Interviewer: The target is the bacterial growth inhibitor PemK, with this sequence: MRRGDLVTISLPGDFGKPRPALVIQSDQFIETATVSVLLMTGTLVDAPLIRMDIVPDTDNGLRKPSQIMVDKVMTVRRDKVGEAFGRLDDKTMVSVNRALALFLGFG

The starting binder is an antibody Fv: VH: EVQLVQSGAEVKKPGESLKISCKGSGYDVTNLIVGWVRQMPGKGLEWMGMIKFGTSETRYSPSFQGQVTISADKSITTAYLQWSSLKASDTAMYYCARIYSKGLALILDPWGQGTLVTVSS VL: DIVMTQTPLSSPVTLGQPASISCRSSQSVENFFGIQVLSWLQQRPGQPPRLLIYKASKRFSGVPDRFSGSGAGTDFTLKISRVEAEDVGVYYCMQTEEEPYTFGGGTKVEIK

The two are predicted to dock like this:
């Protein structure tokens, strides 16, 4: 599991329903008891500062047009994180980094 | 090895209260989710709602919201379905079932044996 | 709510002959991962429901291989290749992709 991987997670309140999420935790912290992720959604909204569009492809493993929810940073127990089913390319991760920095107020 | 055992059949009059139970064995209560399903006489299945034992969080089908109360006692691994005032239309078989993800899909397995509730004057 | 529609309502079948049950959903039951979140249940007379098939086509543990499921999106089929006496009962499709979880109306399989 590395930064940029798309993984399945189980959240409180989802009653066992698996959700896709993007790993945003630095690879220097791969062995922590929790994993920091951004949630993803298939419900597309026009909010370009906090929603990033991802088009399905073979590398990311998504089957529908999706958005990364930049405002939905979650910390999830490692045992609630499934295996990676896909990965975002480095170009997309640069855009994620910029959006996340803006949302969290870094400079 | 894992199973759900429900309380026995009930015969009630309209207006009476009732609480039926579904006891699990062989489960880790922290992650246990139990759902309730109604089957009216000669009819199909209807999902009523569910409870997560670890948090006591509930979800209801809109058709049953405000009609019943779902609760649990995790110390004895038991879920409950409760009416404050029964109606004749509550006459049905009530099943509990465990809900969990298998292969990235939620499934209902196992099912309890059912509790027949008869409400008549 | 996702409406699940089953046909036929009743399927009288000669012992040893096939049965086929159709289930249609009012919208796709496919999740983010491409999984068809559709189950088939069997309810024998006087018994609780029993899981037969999940993910549209996967047989659950202990289910005989004469039961098979197929389909995607909104159209699903359960087939019994050779009906046996123990297969008498009502069969339900069920979706658990979206709350409220919903069932088809049921198909009664009986020996004629």
């Amino acid at each position: 599991m590395r930064r940029g991987d798309l993984v399945t997670i189980s959240l409180p309140g989802d009653f066992g329903k698996p959700r896709p999420a993007l790993v945003i935790q630095s690879d220097q912290f791969i062995e922590t008891a929790t994993v920091s992720v951004l949630l993803m959604t298939g419900t597309l909204v026009d909010a370009p500062l906090i929603r990033m569009d991802i088009v399905p492809d073979t590398d990311n493993g998504l089957r529908k047009p999706s958005q990364i929810m930049v405002d939905k940073v979650m910390t999830v127990r490692r045992d609630k994180v499934g295996e990676a089913f896909g990965r975002l390319d480095d170009k997309t991760m640069v855009s994620v980094n910029r959006a996340l920095a803006l949302f969290l107020g870094f400079g | 090895e894992v199973q759900l055992v429900q309380s026995g059949a009930e015969v009630k009059k309209p207006g009476e209260s009732l609480k039926i139970s579904c006891k699990g064995s062989g489960y880790d209560v922290t992650n246990l989710i139990v759902g309730w399903v109604r089957q009216m006489p000669g009819k199909g299945l209807e999902w009523m709602g569910m409870i997560k034992f670890g948090t006591s969080e509930t979800r209801y089908s809109p058709s049953f919201q405000g009609q019943v109360t779902i609760s649990a006692d995790k110390s004895i691994t038991t879920a409950y379905l409760q009416w404050s005032s029964l109606k004749a239309s509550d006459t049905a078989m009530y099943y509990c079932a465990r809900i969990y993800s298998k292969g990235l899909a939620l499934i209902l397995d196992p099912w309890g044996q059912g509790t027949l509730v008869t409400v008549s004057s | 709510d996702i409406v699940m529609t089953q046909t036929p309502l009743s399927s009288p079948v000669t012992l040893g002959q096939p049965a086929s049950i159709s289930c249609r959903s009012s919208q796709s039951v496919e999740n983010f991962f491409g999984i068809q979140v559709l189950s088939w249940l069997q309810q024998r007379p006087g018994q609780p429901p029993r899981l037969l098939i999940y993910k549209a086509s996967k047989r659950f543990s202990g289910v005989p291989d004469r039961f098979s499921g197929s389909g995607a999106g909104t159209d699903f089929t359960l087939k019994i290749s050779r009906v046996e006496a123990e297969d008498v009962g009502v069969y339900y499709c069920m979706q658990t992709e979206e709350e409220p979880y919903t069932f088809g109306g049921g198909t009664k399989v009986e020996i004629k």

With residues numbered sequentially along each chain, where do the two meet?

Designer: The site takes in PemK's loop from P12 to P18, strand residues such as T8, P20 and F85, and patches around T41, L62 to S66 and R77 to K80. Heavy I33, M50, K52, E57 and R59 gather around target F15, while heavy L104 lies against target T8 and P18, and heavy L106 against G16 and K17. Light F32 and F33 cover the surface around target P20. Light E97 forms a salt bridge with target K17, and heavy N31 hydrogen-bonds to target K80. All structures and binding outcomes here are computed predictions, untested by experiment.

Interviewer: What does heavy S101N, in CDR-H3, do?

Designer: Predicted binding is improved. Serine only grazes target G16 and P18, and so does asparagine, though light F33 gains contact with target R19. The larger amide may help settle the loop, but the contacts offer no clear explanation. This candidate becomes the parent sequence, on which mutations are made and judged until another outranks it.

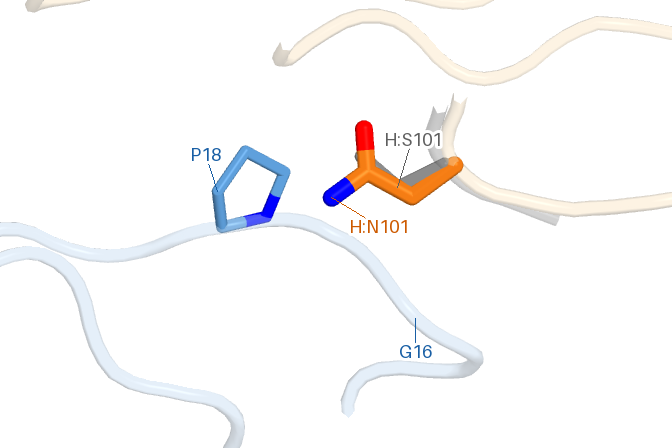
Heavy S101N near target G16 and P18, with the old side chain in gray, the new one in orange and target residues in blue. Here and below, any dashes link polar atoms that lie close in one sampled model; the discussion ignores those that don't recur across predictions.

Interviewer: And light G34E, in CDR-L1?

Designer: Predicted binding is essentially unchanged. Glycine hardly reaches target R63, whereas glutamate rests against it. The charges are complementary, but no salt bridge appears, and the added contact brings no evident benefit. The parent sequence keeps glycine.

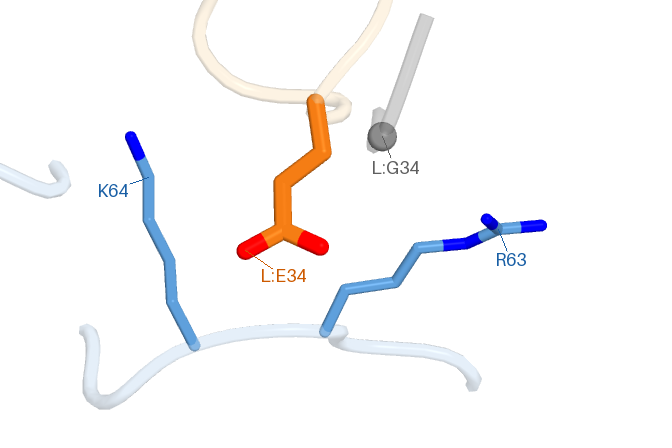
Light G34E with target R63 and K64.

Interviewer: How does light F32T fare in the same loop?

Designer: It is predicted to bind far worse. The phenylalanine spans target P20, T41, G42, L62 and S66, while threonine only brushes G42 and K64. A short, polar side chain probably cannot replace a broad ring that bridges separate stretches of the target. Phenylalanine stays.

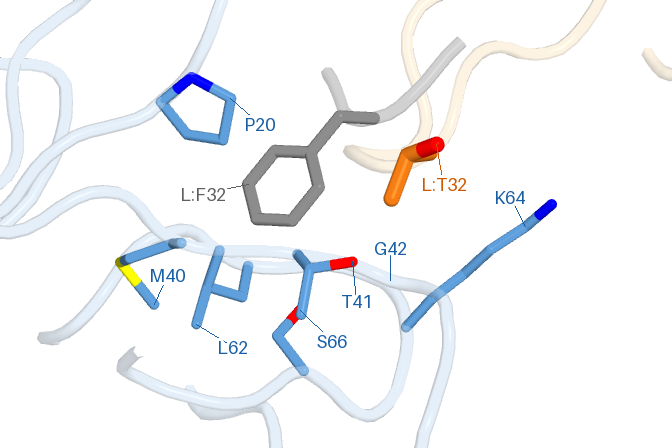
Light F32T with target P20, T41, G42, L62, K64 and S66.

Interviewer: What about heavy L106F, in CDR-H3?

Designer: That candidate ranks far lower and is dropped. The ring keeps leucine's contacts with target G16 and K17 and adds F15, but the light chain's contacts shift. Light E97 trades its salt bridge with target K17 for one with K64, and light F32 loses target L62 and S66 while gaining a backbone hydrogen bond to R63. The extra bulk seems to disturb the neighbouring fit.

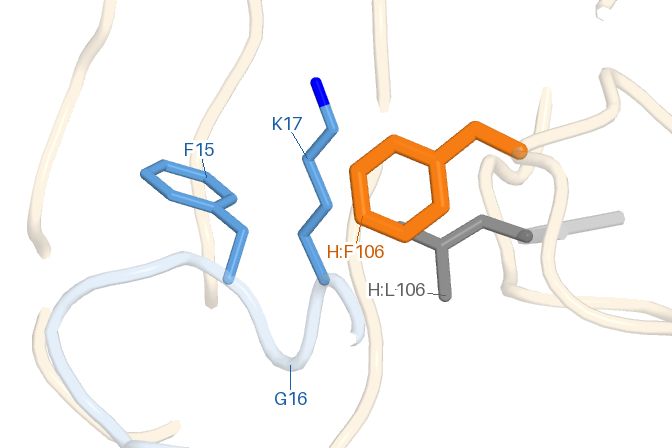
Heavy L106F beside target F15, G16 and K17.

Interviewer: And heavy L104G, two positions earlier?

Designer: Predicted binding is sharply reduced, so leucine remains. It sits against target T8 and P18, whereas glycine leaves only a faint touch on P18. The likely cost is lost nonpolar contact with the threonine and the proline ring, and glycine may also make CDR-H3 floppier.

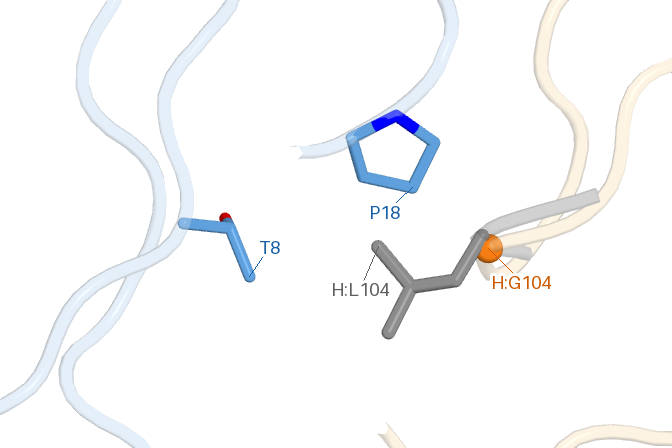
Heavy L104G with target T8 and P18.

Interviewer: In CDR-H2, what comes of heavy R59N?

Designer: It is predicted to boost binding, and it joins the parent sequence. Asparagine keeps the contact with target F15 but gives up arginine's hydrogen bond to the G13 backbone. Heavy E57 takes over bonding to that backbone, leaving F15, and heavy K52 gains a hydrogen bond to the backbone of target D14. The shorter side chain may let its neighbours settle differently along the target loop.

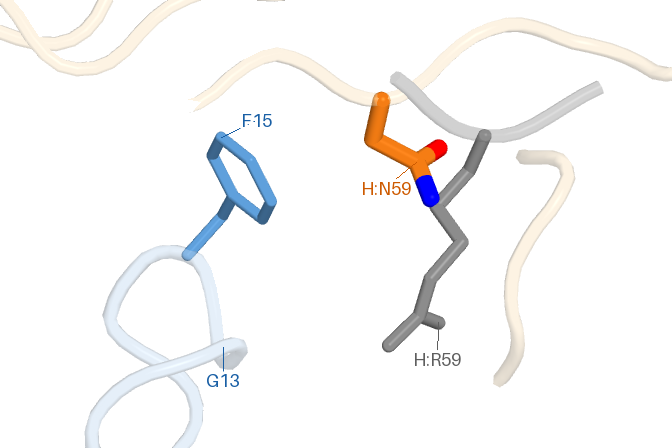
Heavy R59N beside target G13 and F15.

Interviewer: How does heavy T30S, in CDR-H1, compare?

Designer: It ranks about level and is not kept. Threonine has no consistent contact with the target, and serine only skims target K80. Heavy E57 returns to target F15 without evident gain. Threonine's extra methyl group appears to matter little at this edge of the site.

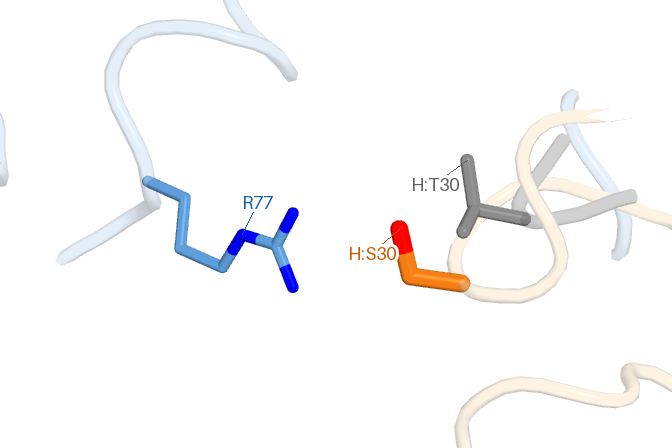
Heavy T30S with target R77.

Interviewer: What happens with light F32V?

Designer: This candidate is expected to be a weaker binder and is set aside. Valine retains target P20 but loses T41, G42, L62 and S66. Light E30 gains contact and a backbone hydrogen bond with target K64, and heavy E57 meets target F15, without making up the loss. Valine is hydrophobic, but apparently too small to cover this patch.

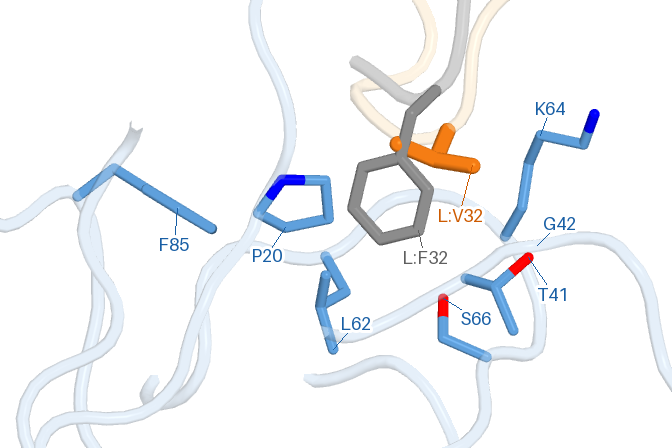
Light F32V with target P20, T41, G42, L62 and S66.

Interviewer: And light F32N?

Designer: Predicted binding is greatly reduced, so the parent sequence stands. Asparagine replaces the ring's contacts with hydrogen bonds to target S66 and the backbone of R63 and K64, and it leans on K64. Light E30 adds a salt bridge to target R63 and a backbone hydrogen bond with K64, while heavy K52 loses its bond to target D14. Polar groups must shed water to pair up, so the new bonds probably return less than burying the ring does.

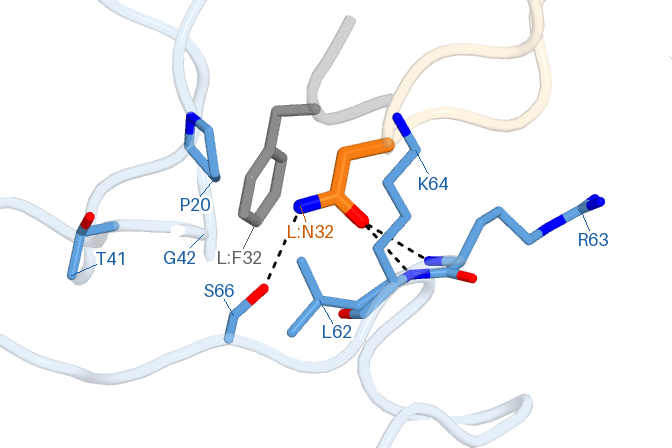
Light F32N with target P20, L62, R63, K64 and S66.

Interviewer: What is the prediction for heavy T58K, in CDR-H2?

Designer: There is no appreciable change in predicted binding. Both residues make only glancing contact with target F15, although heavy E57 regains its contact there. The added positive charge finds no partner on the target, and threonine is retained.

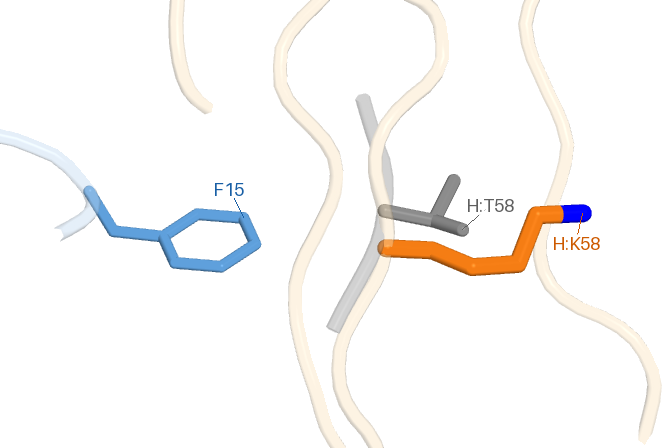
Heavy T58K near target F15.

Interviewer: Heavy K52D reverses a charge in that loop. How does it rank?

Designer: It ranks higher and is carried into the parent sequence. Aspartate still lies against target F15, lysine's hydrogen bond to the D14 backbone disappears, and light F32 gains contact with target K64. A negative charge might suit a site rich in lysine and arginine, or a shorter side chain might fit better beside F15. Both ideas are tentative, since no new salt bridge forms and target D14 is itself acidic.

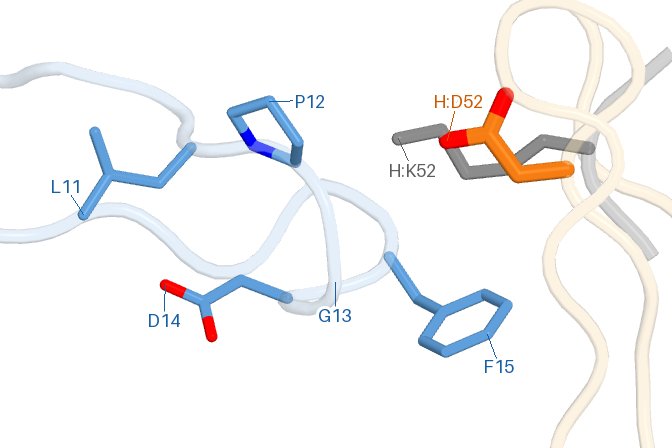
Heavy K52D beside the target stretch from L11 to F15.

Interviewer: What does light E30T do in CDR-L1?

Designer: It leaves predicted binding about where it is. Neither glutamate nor threonine holds a lasting contact with the target here, which may be why removing the charge matters so little. Glutamate stays.

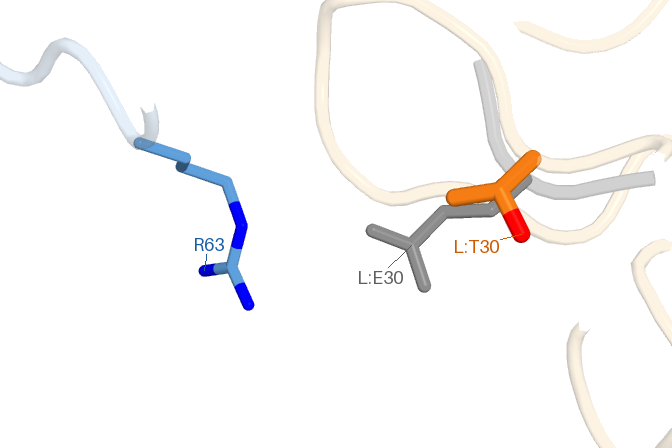
Light E30T with target R63.

Interviewer: And light F33W, exchanging one aromatic residue for another?

Designer: The mutation is predicted to diminish binding and is not adopted. Tryptophan meets the same target residues as phenylalanine: T8, P18, R19, P20 and F85. Next door, light F32 loses target S66 and gains a backbone hydrogen bond with R63. The larger ring may nudge its neighbour out of place while reaching nothing new itself.

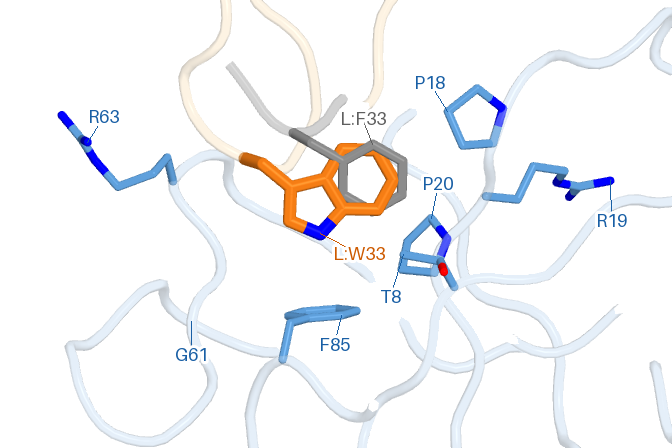
Light F33W with target T8, P18, R19, P20 and F85.

Interviewer: Back in CDR-H3, how does heavy L106E fare?

Designer: It is predicted to bind worse, so leucine is kept. Glutamate stays against target K17 and forms a salt bridge with it, but loses G16. Backbone hydrogen bonds appear from heavy T30 to target K80 and from light T96 to target K17, while light F32 loses target S66. Since light E97 already pairs with K17, another acid may add too little to repay the loss of leucine's nonpolar fit.

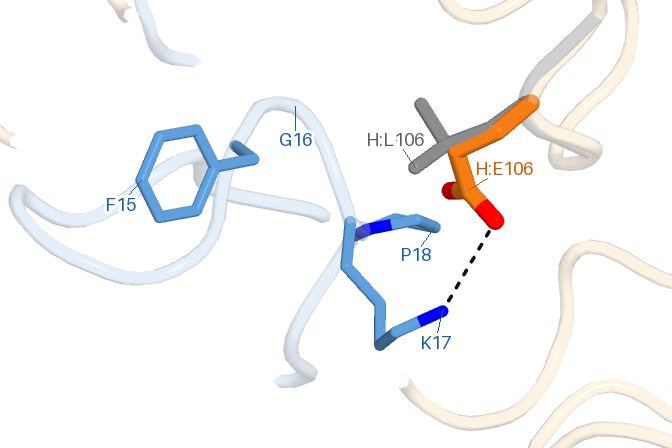
Heavy L106E beside target F15, G16, K17 and P18.

Interviewer: What about heavy N59L?

Designer: The candidate ranks alongside the parent sequence, which keeps asparagine. Both side chains rest against target F15. They are similar in size and differ in polarity, suggesting that a compact fit matters more here than the amide group does.

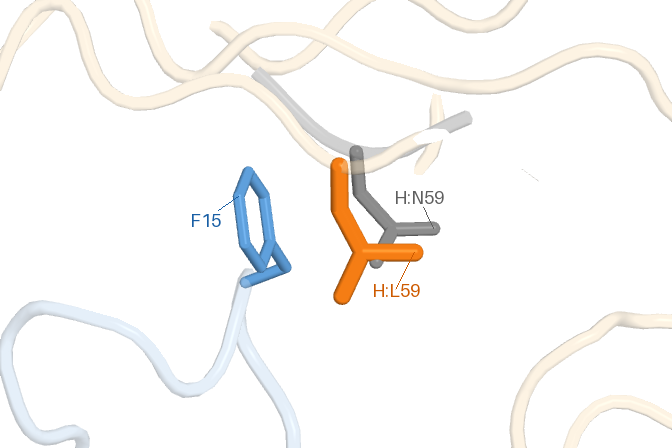
Heavy N59L beside target F15.

Interviewer: And heavy N31Q, in CDR-H1?

Designer: Predicted binding holds roughly steady. The longer glutamine preserves the hydrogen bond to target K80 and adds one to D79. Competition from water may leave that extra bond worth little, and the mutation is not carried forward.

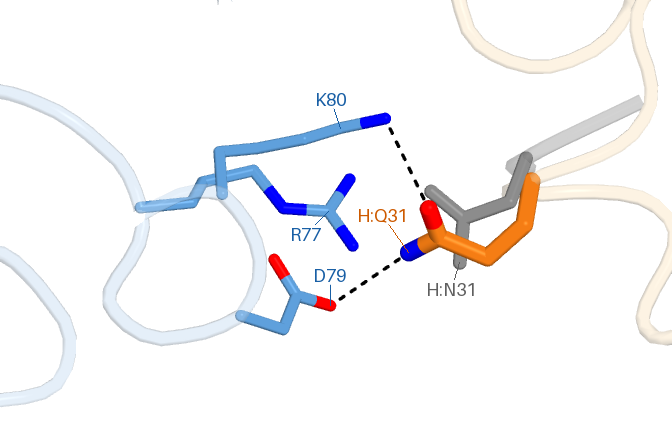
Heavy N31Q with target R77, D79 and K80.

Interviewer: In CDR-L3, what follows from light E99D?

Designer: It is expected to bind about equally well. Glutamate only brushes target D14 and F15, and the shorter aspartate has no persistent contact. Those light touches seem to contribute little. The parent sequence stays as it is.

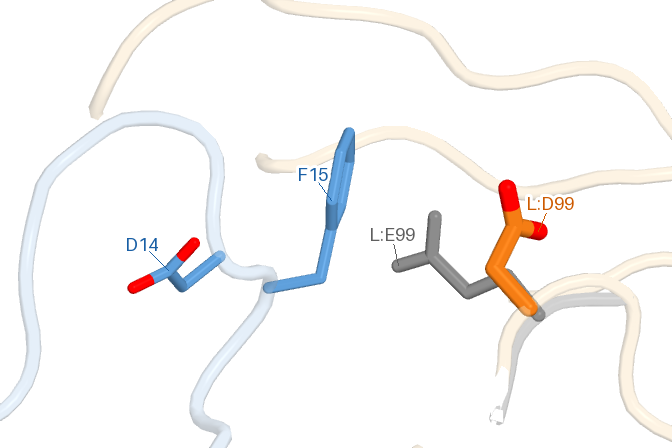
Light E99D with target D14 and F15.

Interviewer: How does heavy T30R compare?

Designer: Predicted binding is effectively unchanged, and threonine remains. In this parent sequence it grazes target R77 and K80, while arginine brings its positive charge close to R77. Like charges repel, but a flexible side chain at the rim may be screened by water enough to avoid a clear penalty.

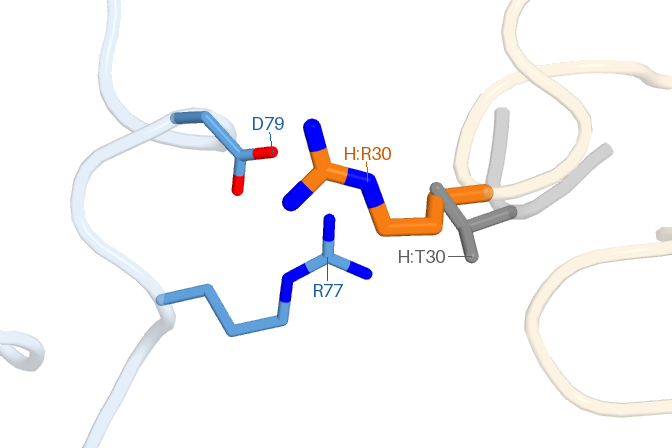
Heavy T30R with target R77 and D79.

Interviewer: Which candidate ranks highest overall?

Designer: The one carrying heavy K52D/R59N/S101N, with the light chain unaltered. It is predicted to bind far better than the starting antibody, and its interface is modelled with confidence. In that model, heavy D52 and N59 both contact target F15, and heavy N101 rests against target P18.

Its sequence is: VH: EVQLVQSGAEVKKPGESLKISCKGSGYDVTNLIVGWVRQMPGKGLEWMGMIDFGTSETNYSPSFQGQVTISADKSITTAYLQWSSLKASDTAMYYCARIYNKGLALILDPWGQGTLVTVSS VL: DIVMTQTPLSSPVTLGQPASISCRSSQSVENFFGIQVLSWLQQRPGQPPRLLIYKASKRFSGVPDRFSGSGAGTDFTLKISRVEAEDVGVYYCMQTEEEPYTFGGGTKVEIK

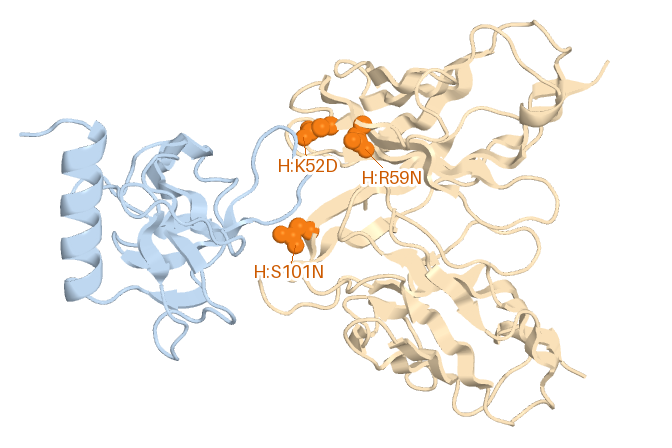
The whole final complex, with PemK in pale blue, the antibody in pale orange and the side chains of heavy K52D/R59N/S101N as orange spheres.

Interviewer: So what does this target want from a binder?

Designer: The predictions favor closely sized hydrophobic side chains at the centre of the site. That means phenylalanine at light 32 to reach from target P20 to L62 and S66, phenylalanine at light 33 over target T8, P18 to P20 and F85, and leucines at heavy 104 and 106 against target T8 and G16 to P18.

Around target F15, beside heavy I33 and M50, they favor compact residues over long, positive ones: aspartate at heavy 52, and asparagine or leucine at heavy 59. Asparagine is preferred to serine at heavy 101. The modelled interface also has polar links from light E97 to target K17, heavy E57 to the target G13 backbone and heavy N31 to target K80, though no mutation isolates their worth. Heavy 30 and 58 and light 30, 34 and 99 tolerate the substitutions tried.

The predictions argue against shrinking light F32 or heavy L104, enlarging light F33 or heavy L106, and trading the nonpolar fit of light F32 or heavy L106 for extra hydrogen bonds or salt bridges.